# Shaping a nanobody against Fumarase D

The surface our binder covers on Fumarase D is largely helical, drawn from stretches near the two ends of the chain. It mixes exposed tyrosines and leucines with charged side chains. The binder is a nanobody of 126 residues, and we number each chain sequentially rather than by an antibody scheme.

Here is the target: MDYEEAAQLRYQEMCRIVGDVVFAMVAEGHETKRVAIADVIRTEISKGLDKWDADQIQVMELAVKLLEE

And here is the starting binder: QVQLVESGGGLVQAGGSLRLSCAASGNIGIPLLVGWYRQTPGSQRELVATIIPDSSSSAGNTNYVDSVKGRFTISGDNAKNTVYLQMSSLKPEDTAVYYCNLETFSSSSRRLYQYWGQGTQVTVSS

Backbone model:
Amino acid sequence: MDYEEAAQLRYQEMCRIVGDVVFAMVAEGHETKRVAIADVIRTEISKGLDKWDADQIQVMELAVKLLEE
Amino acid sequence: QVQLVESGGGLVQAGGSLRLSCAASGNIGIPLLVGWYRQTPGSQRELVATIIPDSSSSAGNTNYVDSVKGRFTISGDNAKNTVYLQMSSLKPEDTAVYYCNLETFSSSSRRLYQYWGQGTQVTVSS
Repeated sequence: MDYEEAAQLRYQEMCRIVGDVVFAMVAEGHETKRVAIADVIRTEISKGLDKWDADQIQVMELAVKLLEE
Repeated sequence: QVQLVESGGGLVQAGGSLRLSCAASGNIGIPLLVGWYRQTPGSQRELVATIIPDSSSSAGNTNYVDSVKGRFTISGDNAKNTVYLQMSSLKPEDTAVYYCNLETFSSSSRRLYQYWGQGTQVTVSS
């Protein structure tokens, strides 16, 4: 397995999720500060395995981590 | 430069326990993901467990391969920049060299970096 390639794919998915959230927030007229973006993602995480698989939850957790660094 | 040092390996009888440690030092950047991997001769390194080392942890920050679920627990001590793998109910098939991997993000270079330790041998006798 190429661990660098896997990490890059995971990072790309983190970016895609943040982008989707930002565009949704803009469409609703919300501010898009990083704390607000992270809070939207946390709401999705809280829906748990009913909506997301474990890999998707991991990606969302990592996105929140980078947003709040 | 980042350095990872694994420790805690050794010889143990089947059914026994060991705790592995992975201590990180140097200019780590933003730690994203820490993983324990294992490798037997002639095979690729295989994932065992991952943890997101963070100050804002939530549910789901650990993952395990099916063959170790219920027997191994990954945990972290952020104050010591150390991640642990508690291995219980060990089986001969767990015999391998165990490696720690740290994935970091550098905001200045906007790049991901991966670091590996030198490995620690775990040998489980029947």

At the outset, the binder's CDR3 and framework cover target Tyr3, Ala7, Arg10 and Tyr11. CDR2 meets target Gln58, Glu61, Leu62 and Lys65, while CDR1 reaches Leu66 and Glu69. All structures and binding effects here are computed, and none has been tested by experiment.

Each round makes mutations in the best binder so far, which we call the reference.

## 1. S58L, F105Y and L112F

Versus the reference, the S58L, F105Y, L112F variant is predicted to bind about equally well. Binder position 58 gives up its hydrogen bond to target Glu61. In CDR3, Tyr105 keeps target Leu66 but loses Tyr11, while Phe112 touches both, and binder Glu103 gains a hydrogen bond to Tyr11. Gains and losses may cancel, and we keep the starting design.

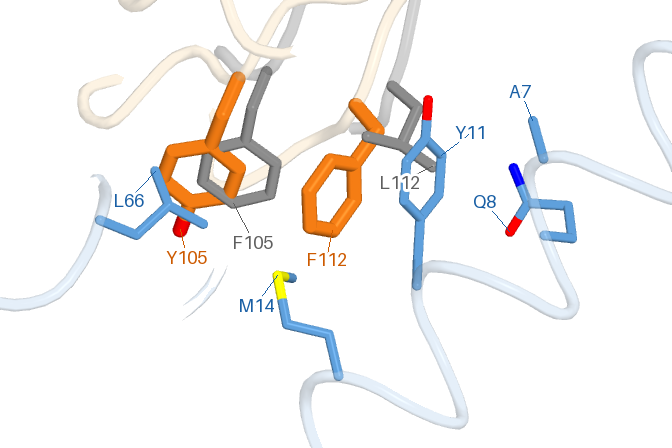
L112F and F105Y near target Tyr11 and Leu66, with old side chains gray, new ones orange and target residues blue. Only one of the repeated predictions is pictured each time, with dashes for its possible hydrogen bonds; the text follows the consensus of the predictions, so the two can differ.

## 2. I52E

The interface after I52E is predicted to be far less stable. Ile52, in CDR2, rests against target Glu61 and Leu62, and the glutamate variant has no reliable modeled placement. We probably lose a hydrophobic contact while putting one negative charge beside another.

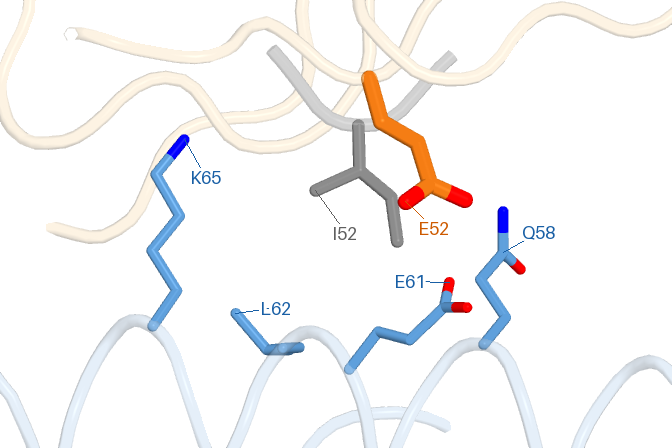
I52E beside target Glu61 and Leu62.

## 3. T50S and S55Y

If you make T50S and S55Y, predicted binding goes up. Both sit in CDR2. Position 50 trades its hydrogen bond to target Gln58 for a glancing contact. Ser55 has no steady partner, but Tyr55 hydrogen-bonds to target Glu61 and lies against Glu61, Val64 and Lys65. A tyrosine can offer both a hydroxyl and a broad ring to such a mixed surface. This pair becomes the reference.

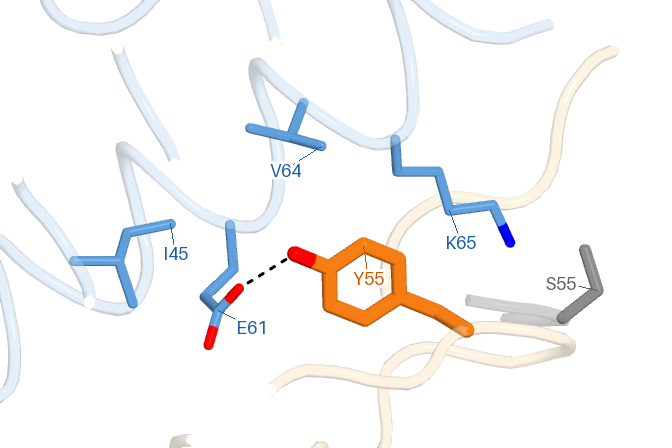
S55Y with target Glu61, Val64 and Lys65.

## 4. Y55S

Against the new reference, the Y55S variant is probably the weaker binder. Serine only grazes target Glu61, losing the hydrogen bond and the reach to Val64 and Lys65. Because Ser50 stays in place, this isolates the tyrosine's contribution, and we keep it.

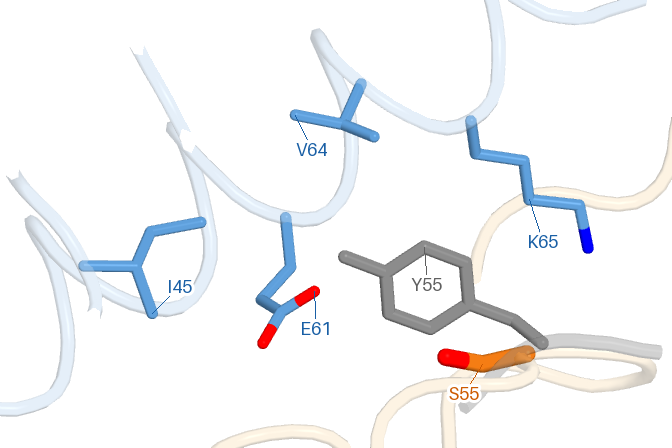
Y55S with target Glu61, Val64 and Lys65.

## 5. S106D and L112Q

With S106D and L112Q, the modeled interface is much less stable. In CDR3, Ser106 has no lasting target contact, whereas Leu112 sits against target Ala7 and Tyr11, with a backbone hydrogen bond to Gln8. The variant cannot be placed confidently. Losing the nonpolar leucine is the likelier cause, though this pair cannot prove it.

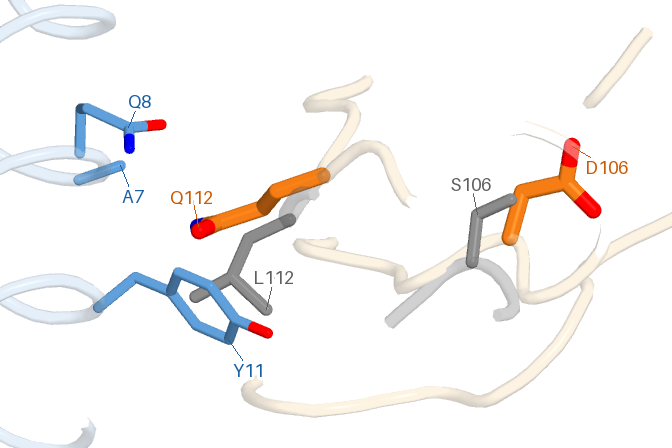
L112Q and S106D, with target Ala7, Gln8 and Tyr11.

## 6. P31Q, I52V and Y55N

Make P31Q, I52V and Y55N, and expected binding goes down. Gln31, in CDR1, preserves the backbone hydrogen bond to target Lys65. Val52 keeps target Leu62 but no longer reaches Glu61. Asn55 still hydrogen-bonds to Glu61, yet leaves Val64 and Lys65. The two smaller side chains cover less surface, which plausibly explains the loss.

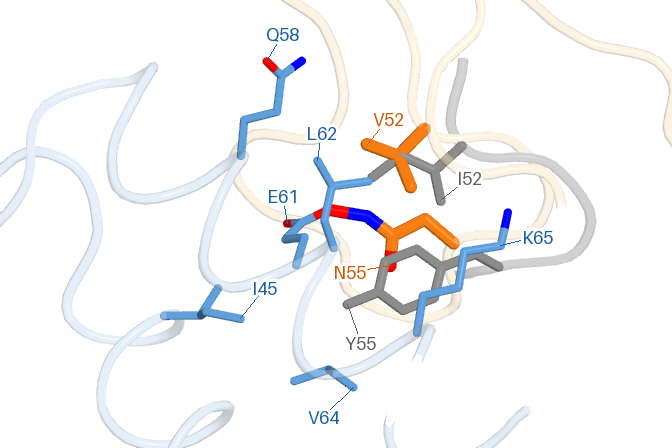
Y55N and I52V with target Glu61, Leu62, Val64 and Lys65.

## 7. S58P

The S58P variant is probably about as good a binder as the reference. In the current model, this CDR2 serine merely brushes target Ser46, and proline has no steady partner. Little changes at the interface, and the reference keeps its serine.

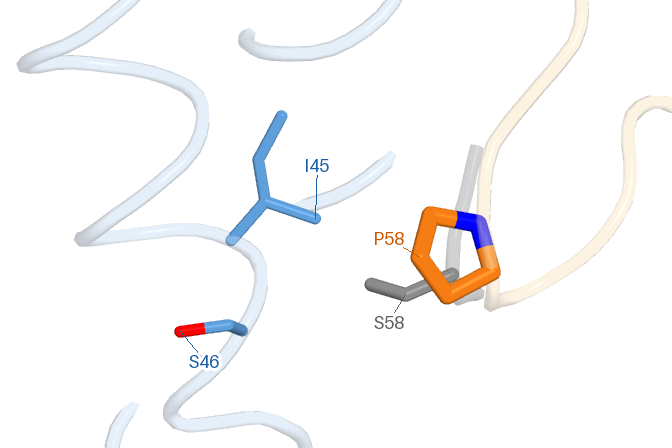
S58P near target Ile45 and Ser46.

## 8. I52D and F105I

The interface after I52D and F105I is expected to be far less stable. The reference uses Ile52 against target Glu61 and Leu62, and Phe105 against target Tyr11 and Leu66. The variant yields no dependable arrangement. Another acid beside Glu61 is suspect, but we cannot separate it from the loss of the ring.

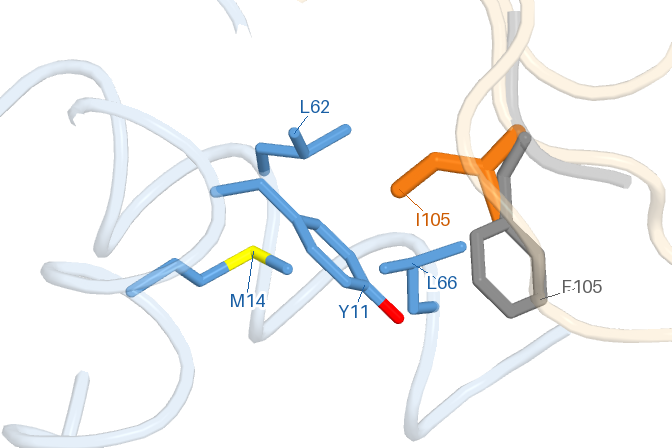
F105I with target Tyr11, Met14, Leu62 and Leu66.

## 9. L112F

If you make L112F alone, computed binding falls. Leucine contacts target Ala7, Gln8 and Tyr11, while phenylalanine meets Arg10, Tyr11 and Leu62, and the whole binder shifts. Binder Pro31 loses its backbone hydrogen bond to target Lys65, and framework Tyr37 leaves target Tyr3. The ring seems to gain contacts at the expense of others, although it was tolerated alongside different mutations in round 1.

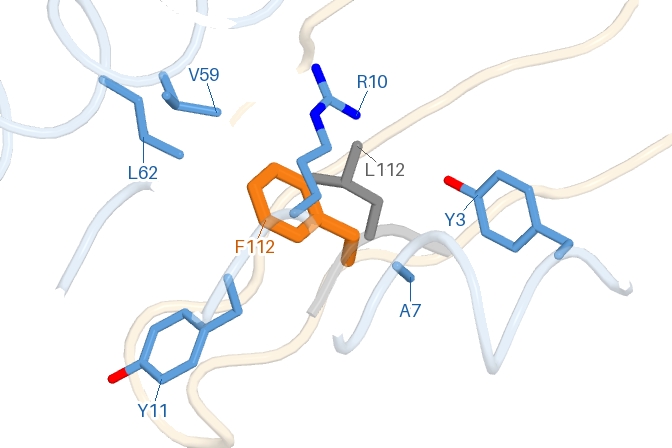
L112F with target Ala7, Arg10, Tyr11 and Leu62, the old binder laid onto the new pose.

## 10. I52H, S57I and S58E

Versus the reference, the I52H, S57I, S58E variant is predicted to be a far weaker binder. These CDR2 mutations replace the isoleucine against target Leu62, remove Ser57's hydrogen bond to target Glu61, and add an acid to a loop facing that glutamate. Any of them could contribute, and the model offers no trustworthy geometry to tell us which.

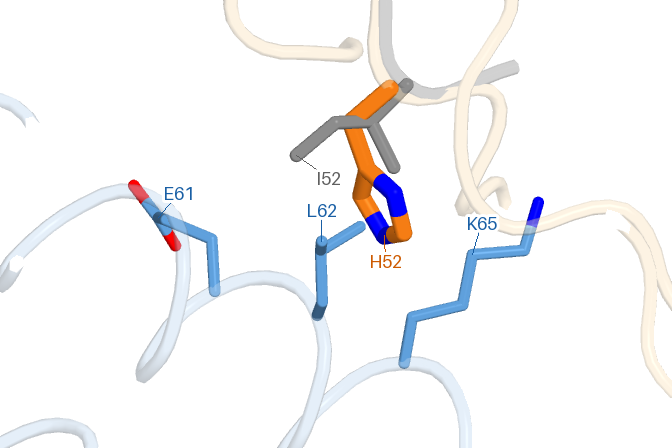
I52H with target Glu61, Leu62 and Lys65, the variant laid onto the earlier design's pose.

## 11. F105M, S106D and Q114L

After F105M, S106D and Q114L, the modeled interface is more stable. Met105 keeps the phenylalanine's partners, target Tyr11 and Leu66, and Asp106, like the serine, makes no steady contact. Leu114 lies against target Tyr3 and Glu4, where glutamine met Tyr3 and Ala7, and binder Glu103 regains Ala7.

A flexible methionine and a more hydrophobic neighbor for Tyr3 may both help, but no single mutation can claim the gain. All three enter the reference. Since Asp106 is tolerated here, suspicion for round 5 falls more heavily on L112Q.

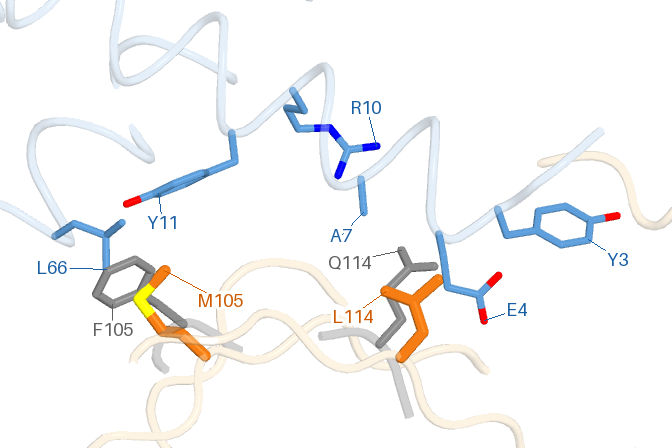
Q114L and F105M with target Tyr3, Glu4, Tyr11 and Leu66.

## 12. S57G, S58G and L112N

Introduce S57G, S58G and L112N, and predicted binding drops. Gly57 skims target Glu61, and Gly58 makes a backbone hydrogen bond to it. Leu112's contacts with target Gln8 and Tyr11 give way to Asn112 against Ala7 and Tyr11, with a hydrogen bond to the Ala7 backbone. The new bonds may not repay a floppier CDR2 and the loss of a hydrophobic side chain.

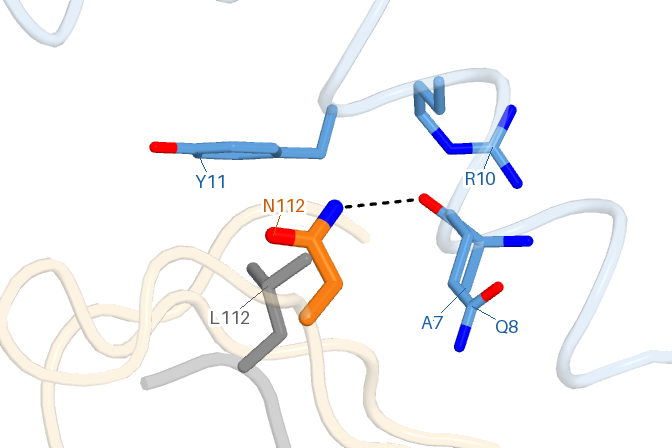
L112N with target Ala7, Gln8 and Tyr11.

## 13. L32V, P53D and L112N

The L32V, P53D, L112N variant is expected to bind far more weakly than the reference. The binder shifts, and position 32 in CDR1 leaves target Leu66 for Arg10, Gln58 and Leu62. Asp53 replaces a backbone hydrogen bond to target Lys65 with a salt bridge, but also approaches the like-charged Glu61. Asn112 behaves as before. Binder Pro31 and Ser50 lose their hydrogen bonds, so the damage looks widespread.

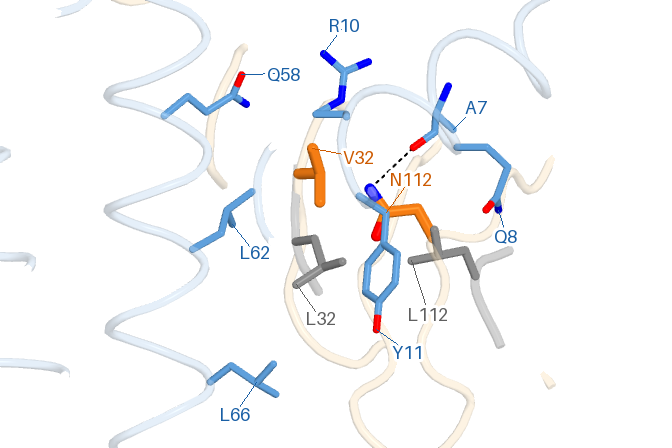
L112N and L32V with target Ala7, Tyr11, Gln58, Leu62 and Leu66.

## 14. I52T and S57E

The interface after I52T and S57E is plausibly less stable. Thr52 touches target Gln58 instead of Glu61 and Leu62, and position 57 has no steady partner before or after. Binder Asp54 gains a salt bridge to target Lys65, but Pro31 loses its bond to that lysine and Met105 leaves target Leu66. The added polar contacts apparently fail to make up for the lost hydrophobic ones.

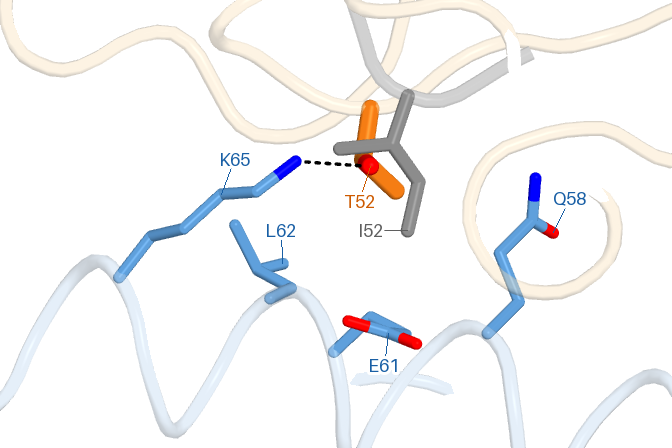
I52T with target Gln58, Glu61 and Leu62.

## 15. L33Y, S50H and E103F

If you make L33Y, S50H and E103F, computed binding falls steeply. In the reference, Leu33 leans on target Gln58, Ser50 hydrogen-bonds to it, and Glu103 forms a salt bridge with target Arg10. The variant has no convincing docked position. Crowding around Gln58 and loss of the charge pair are both possible causes.

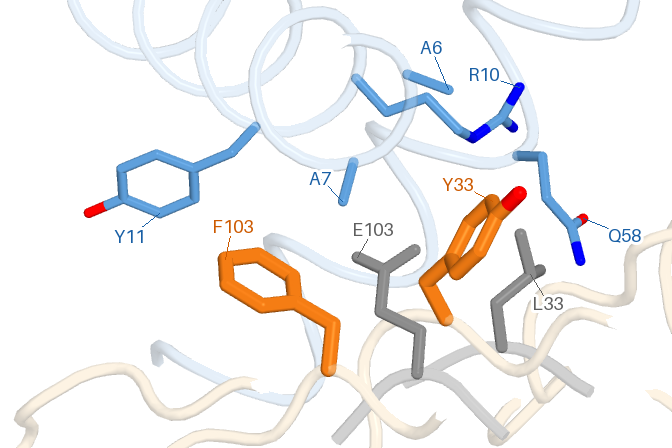
L33Y and E103F with target Ala7, Arg10 and Gln58.

## 16. S58P

Versus the current reference, the S58P variant is probably the stronger binder. Ser58 only grazes target Glu61 and proline makes no steady contact, so contacts do not explain the gain. Proline may stiffen CDR2, but it was neutral in round 7, before the CDR3 changes, so any benefit seems to depend on context. We carry it forward.

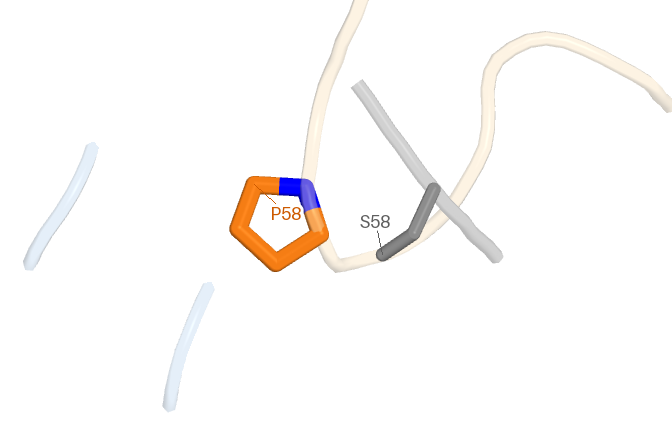
S58P, with no target residue close enough to be drawn.

## 17. S50T and Y55S

With S50T and Y55S, the interface is predicted to be less stable. Serine and threonine at position 50 both hydrogen-bond to target Gln58 here. Ser55, however, again gives up the tyrosine's hydrogen bond to target Glu61 and its cover over Val64 and Lys65. Together with round 4, this points to position 55.

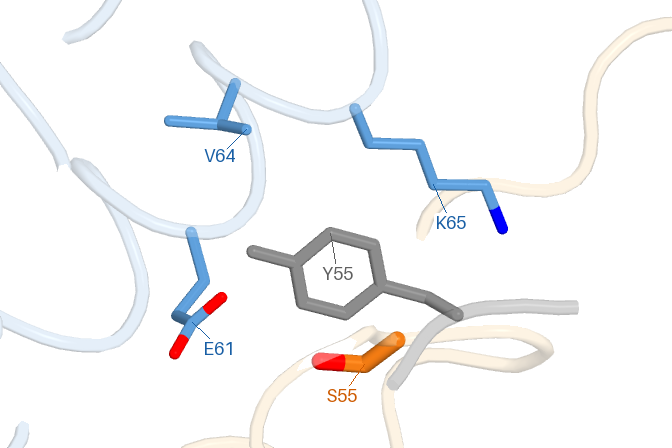
Y55S with target Glu61, Val64 and Lys65.

## 18. L112D

Make L112D, and expected binding goes sharply down. Leu112 rests on target Gln8 and Tyr11, and with aspartate the model finds no credible complex. A short, charged side chain is probably costly to shield from water against that ring.

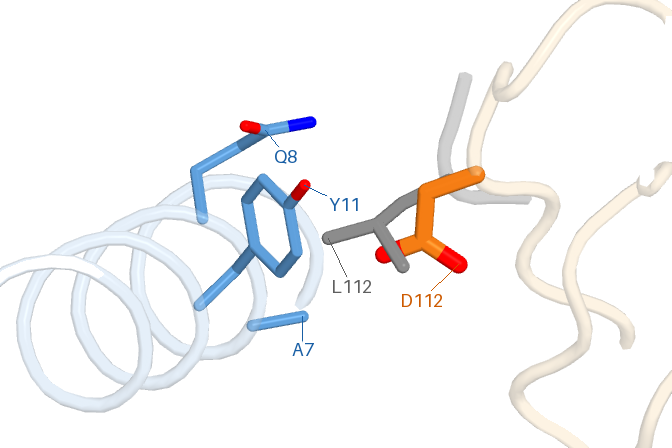
L112D with target Ala7, Gln8 and Tyr11, the variant laid onto the earlier design's pose.

## 19. I30F, I52Q and Y55V

Against the reference, the I30F, I52Q, Y55V variant is predicted to be a much weaker binder. Phe30, in CDR1, adds target Lys65 and Leu66 to its contact with Glu69. But Gln52 abandons target Glu61 and Leu62 to hydrogen-bond with the Gln58 backbone, and binder Leu33 and Ser50 lose Gln58. Val55 only rests against Glu61. The CDR2 losses seem to outweigh whatever the new ring offers.

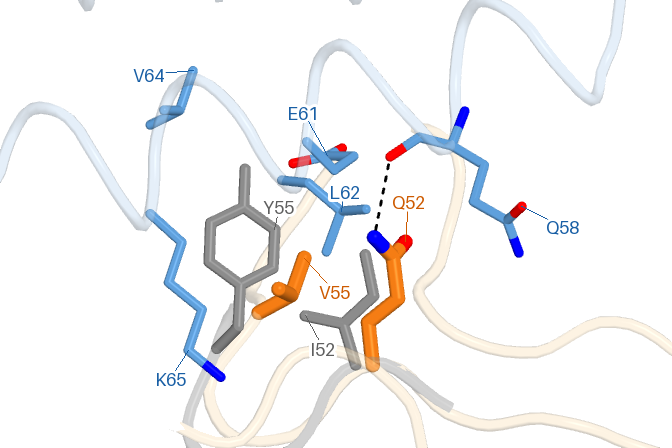
I52Q and Y55V with target Gln58, Glu61, Leu62, Val64 and Lys65.

## What this target wants

The best design comes from round 16 and carries T50S, S55Y, S58P, F105M, S106D and Q114L. It is predicted to bind far better than the start, with a confidently modeled interface.

Its sequence is: QVQLVESGGGLVQAGGSLRLSCAASGNIGIPLLVGWYRQTPGSQRELVASIIPDYSSPAGNTNYVDSVKGRFTISGDNAKNTVYLQMSSLKPEDTAVYYCNLETMDSSSRRLYLYWGQGTQVTVSS

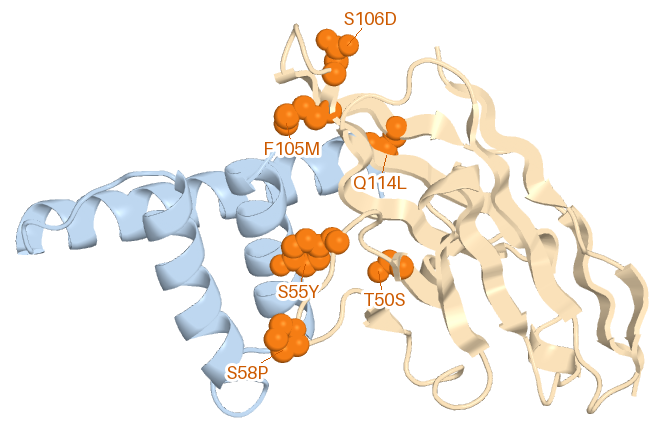
The final complex, with the target pale blue, the binder pale orange and side chains that differ from the start as orange spheres.

The predictions favor a CDR2 with isoleucine at 52, against target Glu61 and Leu62, and tyrosine at 55, spanning Glu61, Val64 and Lys65. Small hydroxyl side chains at 50 and 57 supply hydrogen bonds to target Gln58 and Glu61, while the backbone at binder Pro31 and Pro53 holds target Lys65. Proline at 58 helps in the final context.

In CDR3, they favor leucine at 112 against target Tyr11. The best combination also has methionine at 105 between Tyr11 and Leu66, glutamate at 103 paired with Arg10, and leucine at 114, which joins framework Tyr37, Arg45 and Trp116 around target Tyr3.

They argue against acids at binder positions 52 and 112, and every other replacement tried there also appears in a variant predicted to bind more weakly. Avoid shrinking Tyr55, and be wary of new hydrogen bonds or bulkier rings that come at the cost of established contacts.